# Nanobody variants against a bacterial HPt domain-containing protein

Target, a bacterial HPt domain-containing protein or one domain of it: MSTEKIRVAIDPDLQDLIPGFLENRGKDLGKMREALLAEDLEILRSIGHSLKGVGGGYGFHRISEIGAAIETSAKAGDLDSITPQLDNLADYLERLEVVYE

Starting nanobody (VHH): QVQLVESGGGLVQPGGSLRLSCAASGRAFDSPEMNWVRQPPGKGLEWVSGILRRGGITTYADSVEGRFTIIRDNDKKMVYLQMTSLKTEDTAVYYCARTGFGYEGLDYEGQGTQVTVSS

In silico complex, binder last:
């Protein structure tokens, strides 16, 4: 596992929103872990769809990519493909370094 | 070798409290996310709670929120689950689990610890 940080430059006007935004992504991860064990594809699809949209809106494009992959896999009923994407999200949140420019 | 050892289970009455411990050895504690899952009698695994290493963000299943607290002590390489207001429905074998390794998404290697809530 890489310890290298992932630097993301965010609009300074959004600075006050970023801690809450990131906290919500951690909560999304927990709810998706719950849904995965329950095999609840609709919850996984819904959260994946939300991640896809909100990631791009803030400039966290990797979050949008992970969200899109989860949504696609959930629509296909492919729980096995969702598992590594949750791991990818956990790793991204661990390594993320936000800078304001 | 990665090892996770759960302890602290027991028999308690409804309304009681217990604190479960998960001791990690080797690289088990390098995981960005640690979780508690449980297996009630005759049922599949249920996710209970998770905690991220960075930022200490915690999440809980709706059925335990407000009653259970997950705690991560990075210096001692320990994860705890503080349980209060226990209900008979909380009866299960509890496992701690890490992420980022293997196909299952959650990796638990211990035998678990039994919690029994009964009058």
């Amino acid at each position: 596992m890489s310890t290298e940080k992932i630097r993301v430059a965010i609009d300074p006007d959004l600075q006050d929103l970023i801690p809450g935004f990131l906290e919500n992504r951690g909560k999304d991860l927990g709810k998706m872990r719950e849904a995965l064990l329950a095999e609840d594809l609709e919850i996984l699809r819904s959260i994946g769809h939300s991640l896809k949209g909100v990631g791009g809106g803030y400039g966290f494009h990797r979050i949008s990519e992970i969200g899109a992959a989860i949504e696609t896999s959930a629509k296909a009923g492919d729980l096995d493909s969702i598992t590594p994407q949750l791991d990818n999200l956990a790793d991204y949140l661990e390594r993320l370094e936000v800078v304001y420019e | 070798q990665v090892q996770l050892v759960e302890s602290g289970g027991g028999l308690v009455q409804p309304g009681g409290s217990l604190r479960l411990s998960c001791a990690a050895s080797g690289r088990a504690f390098d995981s960005p996310e640690m979780n508690w899952v449980r297996q009630p009698p005759g049922k599949g695994l249920e996710w209970v709670s998770g905690i991220l290493r960075r930022g200490g963000i915690t999440t809980y299943a709706d059925s335990v929120e407000g009653r259970f607290t997950i705690i991560r002590d990075n210096d001692k390489k320990m994860v705890y689950l503080q349980m209060t207001s226990l209900k008979t429905e909380d009866t299960a074998v509890y496992y701690c689990a890490r992420t980022g390794f293997g196909y299952e998404g959650l990796d638990y290697e211990g035998q678990g610890t039994q919690v029994t809530v009964s009058s």

The site is mostly helical, spanning target residues L22 to L37 and T83 to E97, with M1 and K5 nearby. In the starting design, binder E33, R53 and D62 form salt bridges with target R33, E94 and K31, respectively. Binder W47, I57 and T59 lie along the target helix from E23 to E34.

Residues are numbered sequentially along each chain, not by an antibody scheme. All structures and outcomes here are computed predictions, and real binding may differ.

## 1. Positions 33 and 100

Changing E to I at position 33 and G to R at position 100 puts this candidate far behind the start in the prediction. Binder E33 originally pairs with target R33 and touches L29, while binder G100 grazes target D87. The variant cannot be placed reliably. Losing the salt bridge is a plausible cause, but either mutation could be responsible.

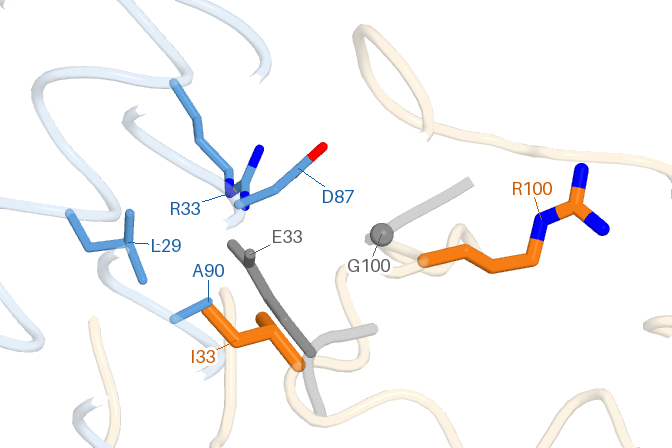
E to I at position 33 and G to R at position 100, with old side chains gray, new ones orange and target L29, R33, D87 and A90 blue. Each close-up shows one of several predicted models, with close polar atoms joined by dashes; a bond that most other predictions lack is treated as absent in the text.

## 2. Positions 53 and 101

With R to F at position 53 and F to L at position 101, predicted affinity is lower. The binder docks differently: position 53 leaves its salt bridge with target E94 for the hydrophobic L17, I18, F21 and Y58, and position 101 moves from target D87 to S46. The new contacts apparently do not make up for the original arrangement.

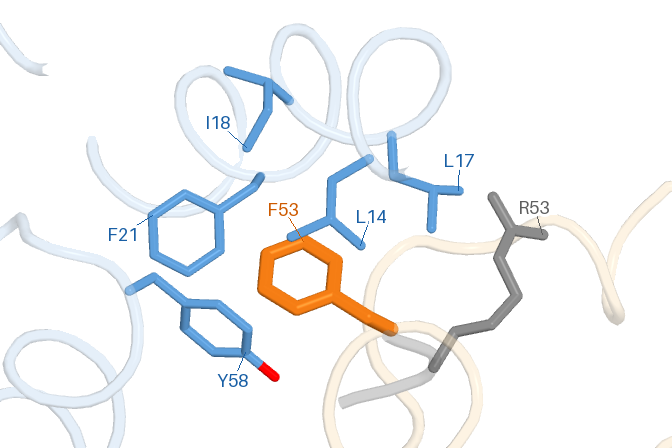
R to F at position 53, with the old binder laid onto the new pose, beside target L14, L17, I18, F21 and Y58.

## 3. Positions 58 and 105

This candidate combines T to E at position 58 with G to H at position 105 and comes out far behind in the prediction. Beforehand, binder T58 brushes target K27, and the G105 backbone hydrogen-bonds to target R33. No dependable structure shows which mutation does the damage.

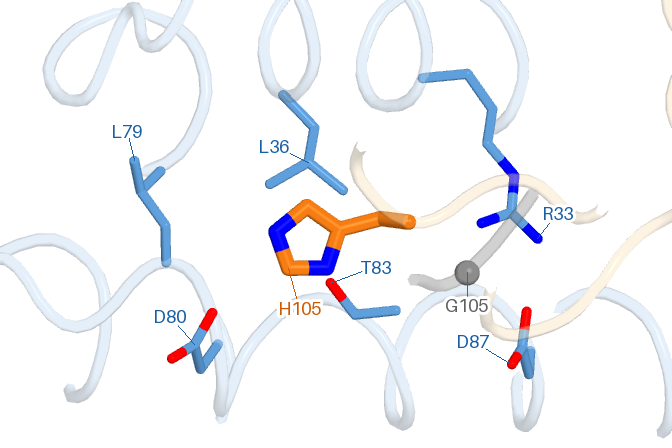
G to H at position 105, overlaid on the earlier pose, with target R33, L36, L79, D80, T83 and D87.

## 4. Positions 54 and 59

Mutating R to K at position 54 and T to S at position 59 gives higher predicted affinity. Binder K54 still rests against target E94 and bonds to the L96 backbone. It drops the arginine's bond to the target E94 backbone, but also its closeness to the positive target K5. Binder S59 keeps contact with target K27 and releases G30. Less repulsion or less crowding could explain the gain, and both mutations enter the running best.

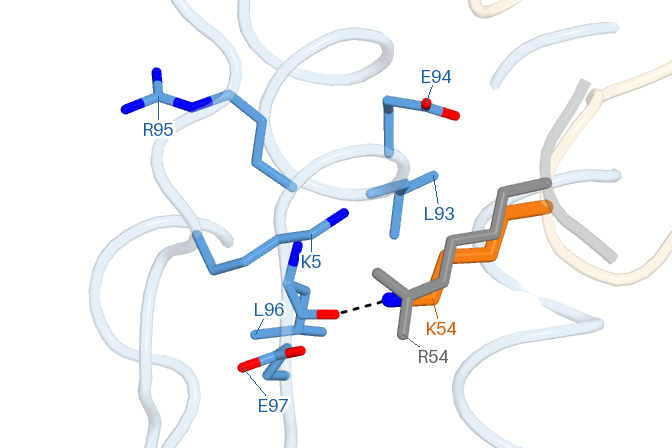
R to K at position 54, with target K5 and L93 to E97.

## 5. Position 104

Changing E to W at position 104 leaves predicted affinity about level. The glutamate has no persistent partner, whereas tryptophan reaches target L36, L37, E39, L79 and D80. Binder L106 also gains target L37, while binder T99 loses target D87. The broader contact brings no clear benefit, and the mutation is not kept.

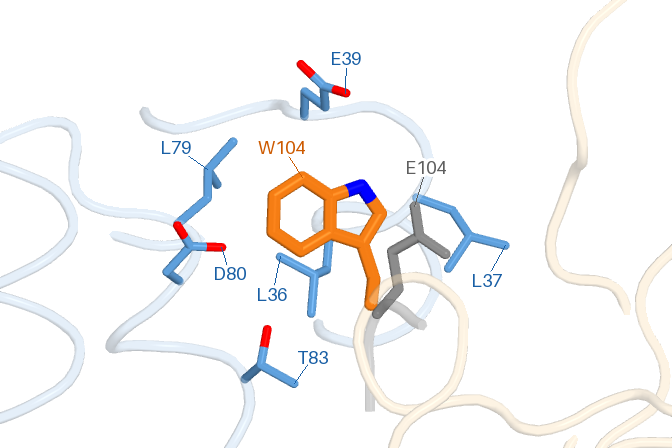
E to W at position 104, with target L36, L37, E39, L79, D80 and T83.

## 6. Position 33

With E to W at position 33, predicted affinity is far lower. Tryptophan cannot replace the salt bridge to target R33 and may be too large beside target L29. The docking becomes uncertain, so both explanations are inferences.

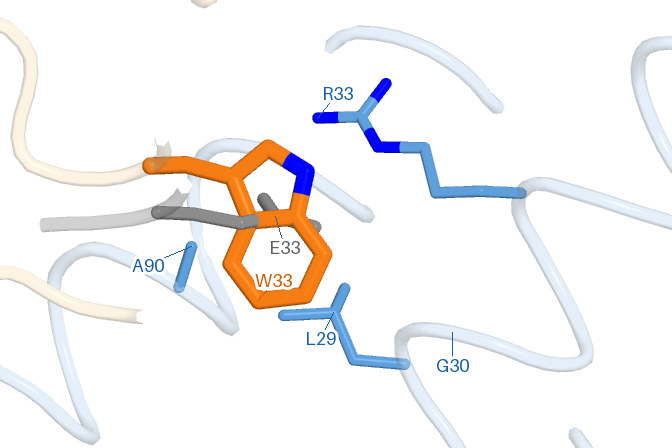
E to W at position 33, with target L29, G30, R33 and A90.

## 7. Position 59

The candidate with S to D at position 59 falls far behind in the prediction. Serine sits against target K27, but the aspartate variant finds no convincing placement. Although the target lysine offers an opposite charge, a carboxylate may be hard to accommodate so near the helix.

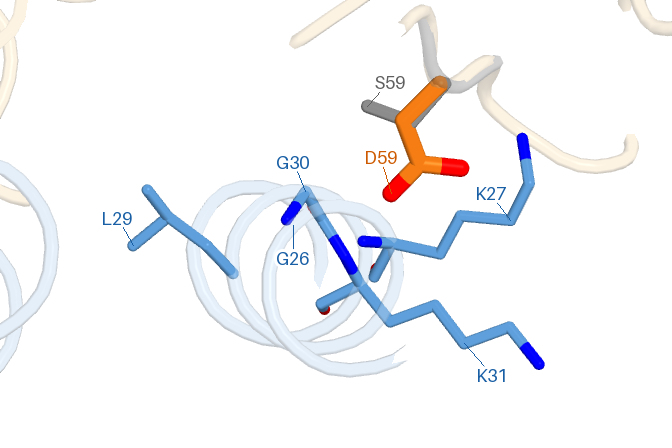
S to D at position 59, overlaid on the earlier pose, with target G26, K27, L29, G30 and K31.

## 8. Positions 54 and 105

Together, K to Y at position 54 and G to Y at position 105 lower predicted affinity sharply. One ring replaces the lysine that meets target E94 and L96, and the other a glycine with no stable contact in the running best. Either could crowd the interface, but the modelled complex is too uncertain to tell.

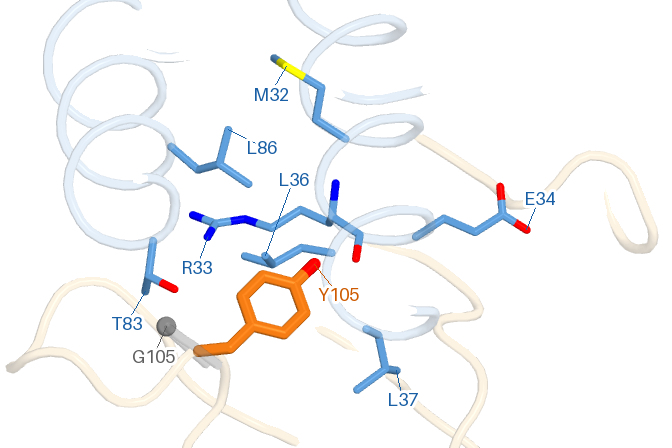
G to Y at position 105, with target M32, R33, E34, L36, L37, T83 and L86.

## 9. Position 104

Changing E to Y at position 104 comes out ahead in the prediction and sets a new running best. Where glutamate has no lasting contact, tyrosine lies against target L36, L37, E39 and L79 and hydrogen-bonds to E39. As with tryptophan, binder L106 gains target L37 and binder T99 loses target D87. The hydrogen bond or the smaller ring may be what separates the two aromatics.

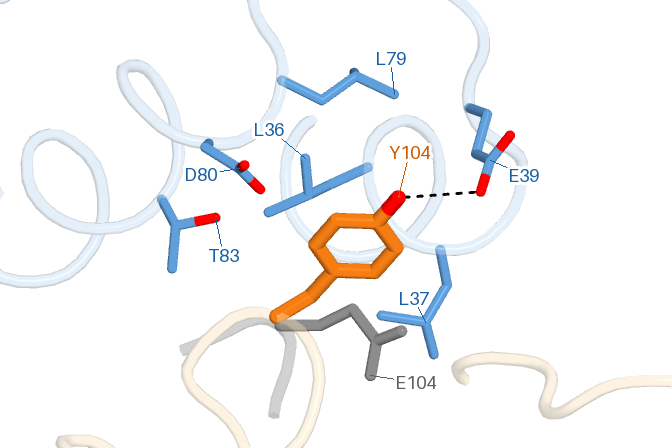
E to Y at position 104, with target L36, L37, E39, L79, D80 and T83.

## 10. Position 59

Reverting S to T at position 59 makes predicted affinity much lower. Serine now only skims target G26, K27 and G30, and the threonine variant has no reliable pose. An extra methyl might crowd the helix, but the starting design accommodates threonine, so the penalty seems to depend on the other mutations.

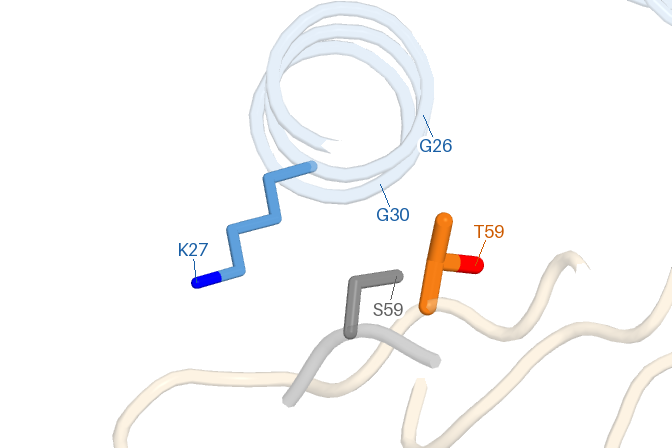
S to T at position 59, with target G26, K27 and G30.

## 11. Positions 107 and 108

With D to L at position 107 and Y to I at position 108, predicted affinity is higher, and both are carried forward. Neither position holds a steady target contact before or after. However, binder Y104 gains target P84 while losing L36, L37 and its bond to E39, and the binder G105 backbone gains a hydrogen bond to target D87. The pair may act indirectly by repositioning the binder's CDR3 loop.

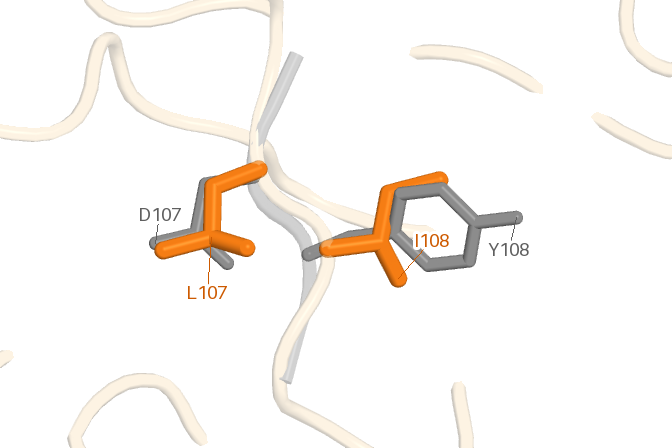
D to L at position 107 and Y to I at position 108, with no target residue close enough to draw.

## 12. Position 105

Mutating G to L at position 105 leaves the candidate far behind in the prediction. Leucine reaches target L36 and L37, but its backbone hydrogen bond switches from target D87 to R33, and binder Y104 loses target P84. Glycine probably permits a loop shape worth more than the added hydrophobic contact.

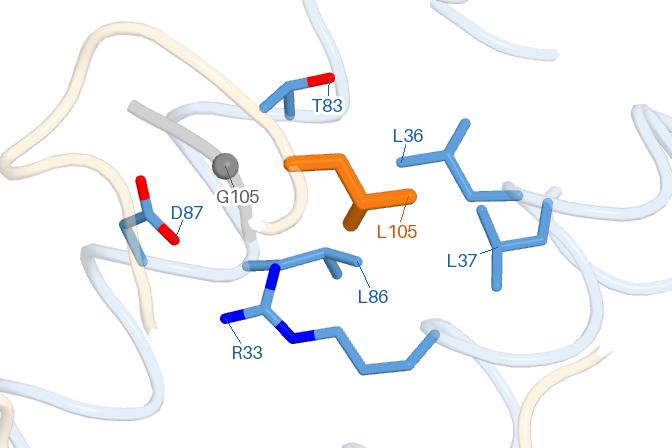
G to L at position 105, with target R33, L36, L37, T83, L86 and D87.

## 13. Positions 33 and 53

Combining E to R at position 33 with R to N at position 53 gives far lower predicted affinity. The mutations remove the charges that pair with target R33 and E94, and the first would set arginine against arginine. No trustworthy pose emerges, and their separate costs are unknown.

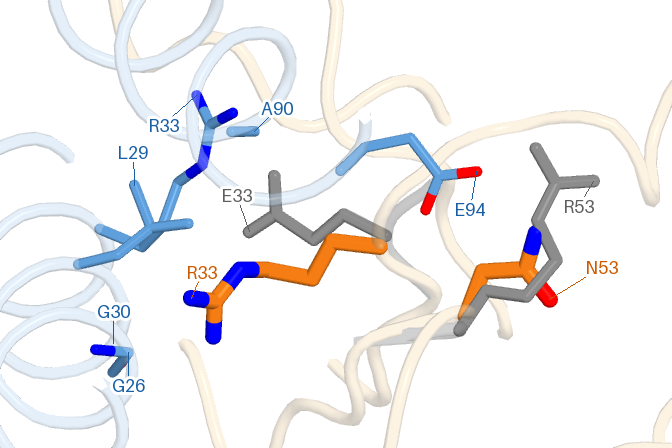
E to R at position 33 and R to N at position 53, overlaid on the earlier pose, with target G26, L29, G30, R33, A90 and E94.

## 14. Positions 54 and 106

This candidate carries K to V at position 54 and L to W at position 106, and it trails far behind in the prediction. Valine cannot reproduce lysine's hydrogen bond to the target L96 backbone, and tryptophan may not fit where leucine meets target R33. With the placement unresolved, neither can be singled out.

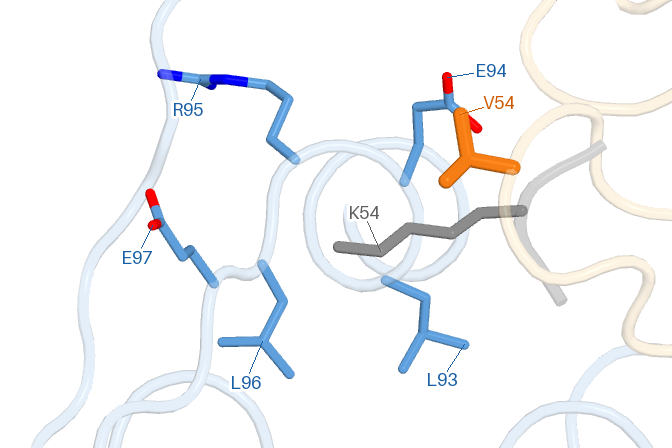
K to V at position 54, with target L93 to E97.

## 15. Positions 54 and 105

After K to G at position 54 and G to D at position 105, predicted affinity is much lower. The side chain touching target E94 and L96 disappears, and an acid arrives where the binder backbone bonds to target D87. Lost contact and repulsion are both plausible, though there is no credible pose to check.

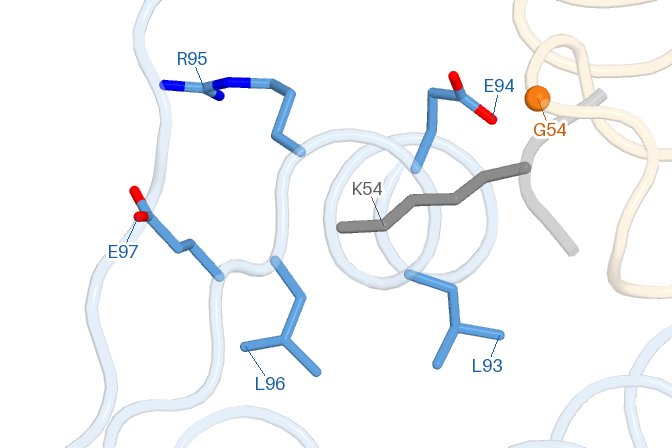
K to G at position 54, with target L93 to E97.

## 16. Positions 33 and 57

Changing E to L at position 33 and I to Y at position 57 comes out far behind in the prediction. Leucine has no charge to offer target R33, and tyrosine may be too bulky where isoleucine fits against target E23 and G26. The binder's position is again uncertain.

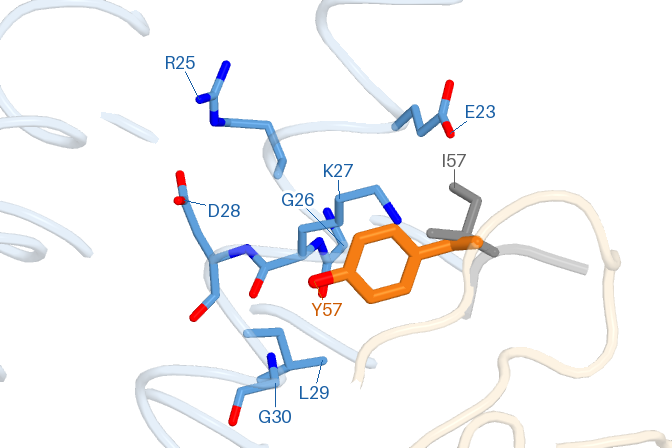
I to Y at position 57, overlaid on the earlier pose, with target E23 and R25 to G30.

## 17. Position 54

With K to I at position 54, predicted affinity is lower. Isoleucine still touches target E94 and avoids the like charge of K5, but loses the bond to the L96 backbone. Elsewhere, binder E33 leaves target L29 and nears the acidic D87, binder I57 loses target E23, and binder T58 loses its backbone bond to target K27. The lysine's hydrogen bond may help align the wider interface.

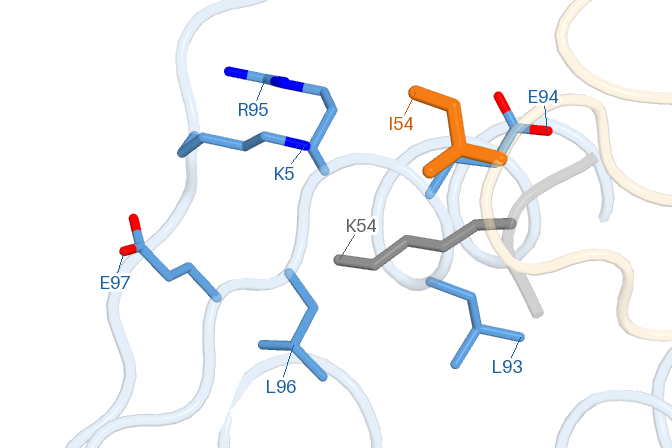
K to I at position 54, with target K5 and L93 to E97.

## 18. Position 101

Mutating F to Q at position 101 comes out roughly even in the prediction, so the running best stands. Neither residue engages the target consistently. Binder Y103 gains target L37, and binder Y104 trades target P84 for L36 and L37, while binder G105 loses its bond to target D87. These shifts may cancel out.

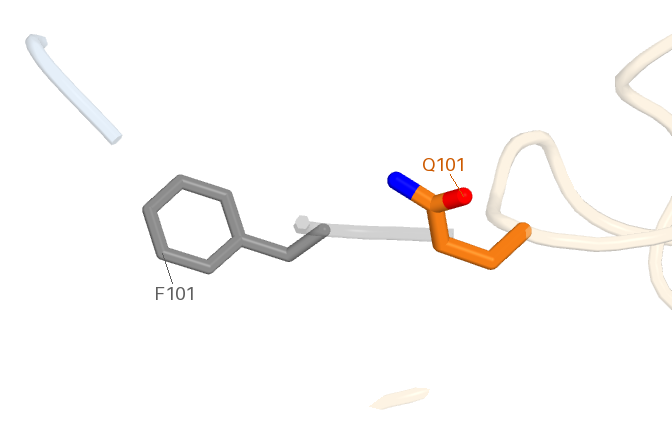
F to Q at position 101, with the old binder laid onto the new pose and no target residue close enough to draw.

## 19. Position 104

Reverting Y to E at position 104 raises predicted affinity, and the mutation is kept. Tyrosine's contact with target P84 gives way to a backbone hydrogen bond to target D87. Binder T99 now touches target D87 and bonds to R33, and binder P32 gains target A90. Since tyrosine beats glutamate in candidate 9, the preference here appears to depend on positions 107 and 108.

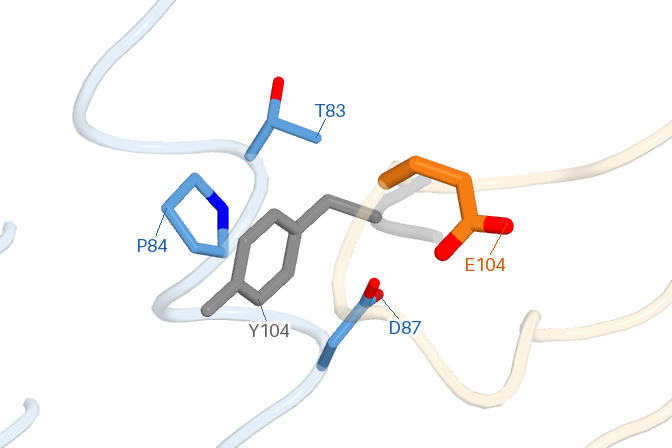
Y to E at position 104, with target T83, P84 and D87.

## The overall best design

Candidate 19 is the overall best and comes out far ahead of the start in the prediction, with a confidently modelled interface. It carries R to K at position 54, T to S at position 59, D to L at position 107 and Y to I at position 108.

Final sequence: QVQLVESGGGLVQPGGSLRLSCAASGRAFDSPEMNWVRQPPGKGLEWVSGILRKGGITSYADSVEGRFTIIRDNDKKMVYLQMTSLKTEDTAVYYCARTGFGYEGLLIEGQGTQVTVSS

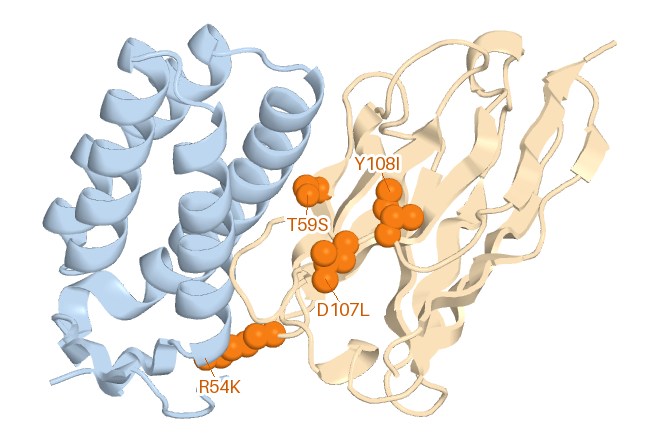
The whole final complex, with the target pale blue, the binder pale orange and side chains that differ from the start as orange spheres.

## What the predictions favor

The predictions favor matched charges, with binder E33, R53 and D62 facing target R33, E94 and K31. Binder W47, I57 and L106 supply packing, although W47 and D62 are never varied, and R53, I57 and L106 change only alongside other positions. Position 54 suits a long hydrogen-bond donor such as lysine that reaches the target L96 backbone, and position 59 suits a small, neutral serine.

In CDR3, the favored combination is E104 and G105, whose backbones bond to target D87, with L107 and I108 away from the interface. The predictions argue against replacing binder E33, putting a hydrophobic residue at position 54, or enlarging positions 59 and 105. Extra hydrophobic contact with target L36 and L37 does not reliably raise predicted affinity, and it appears to be a poor trade for the backbone fit against target D87.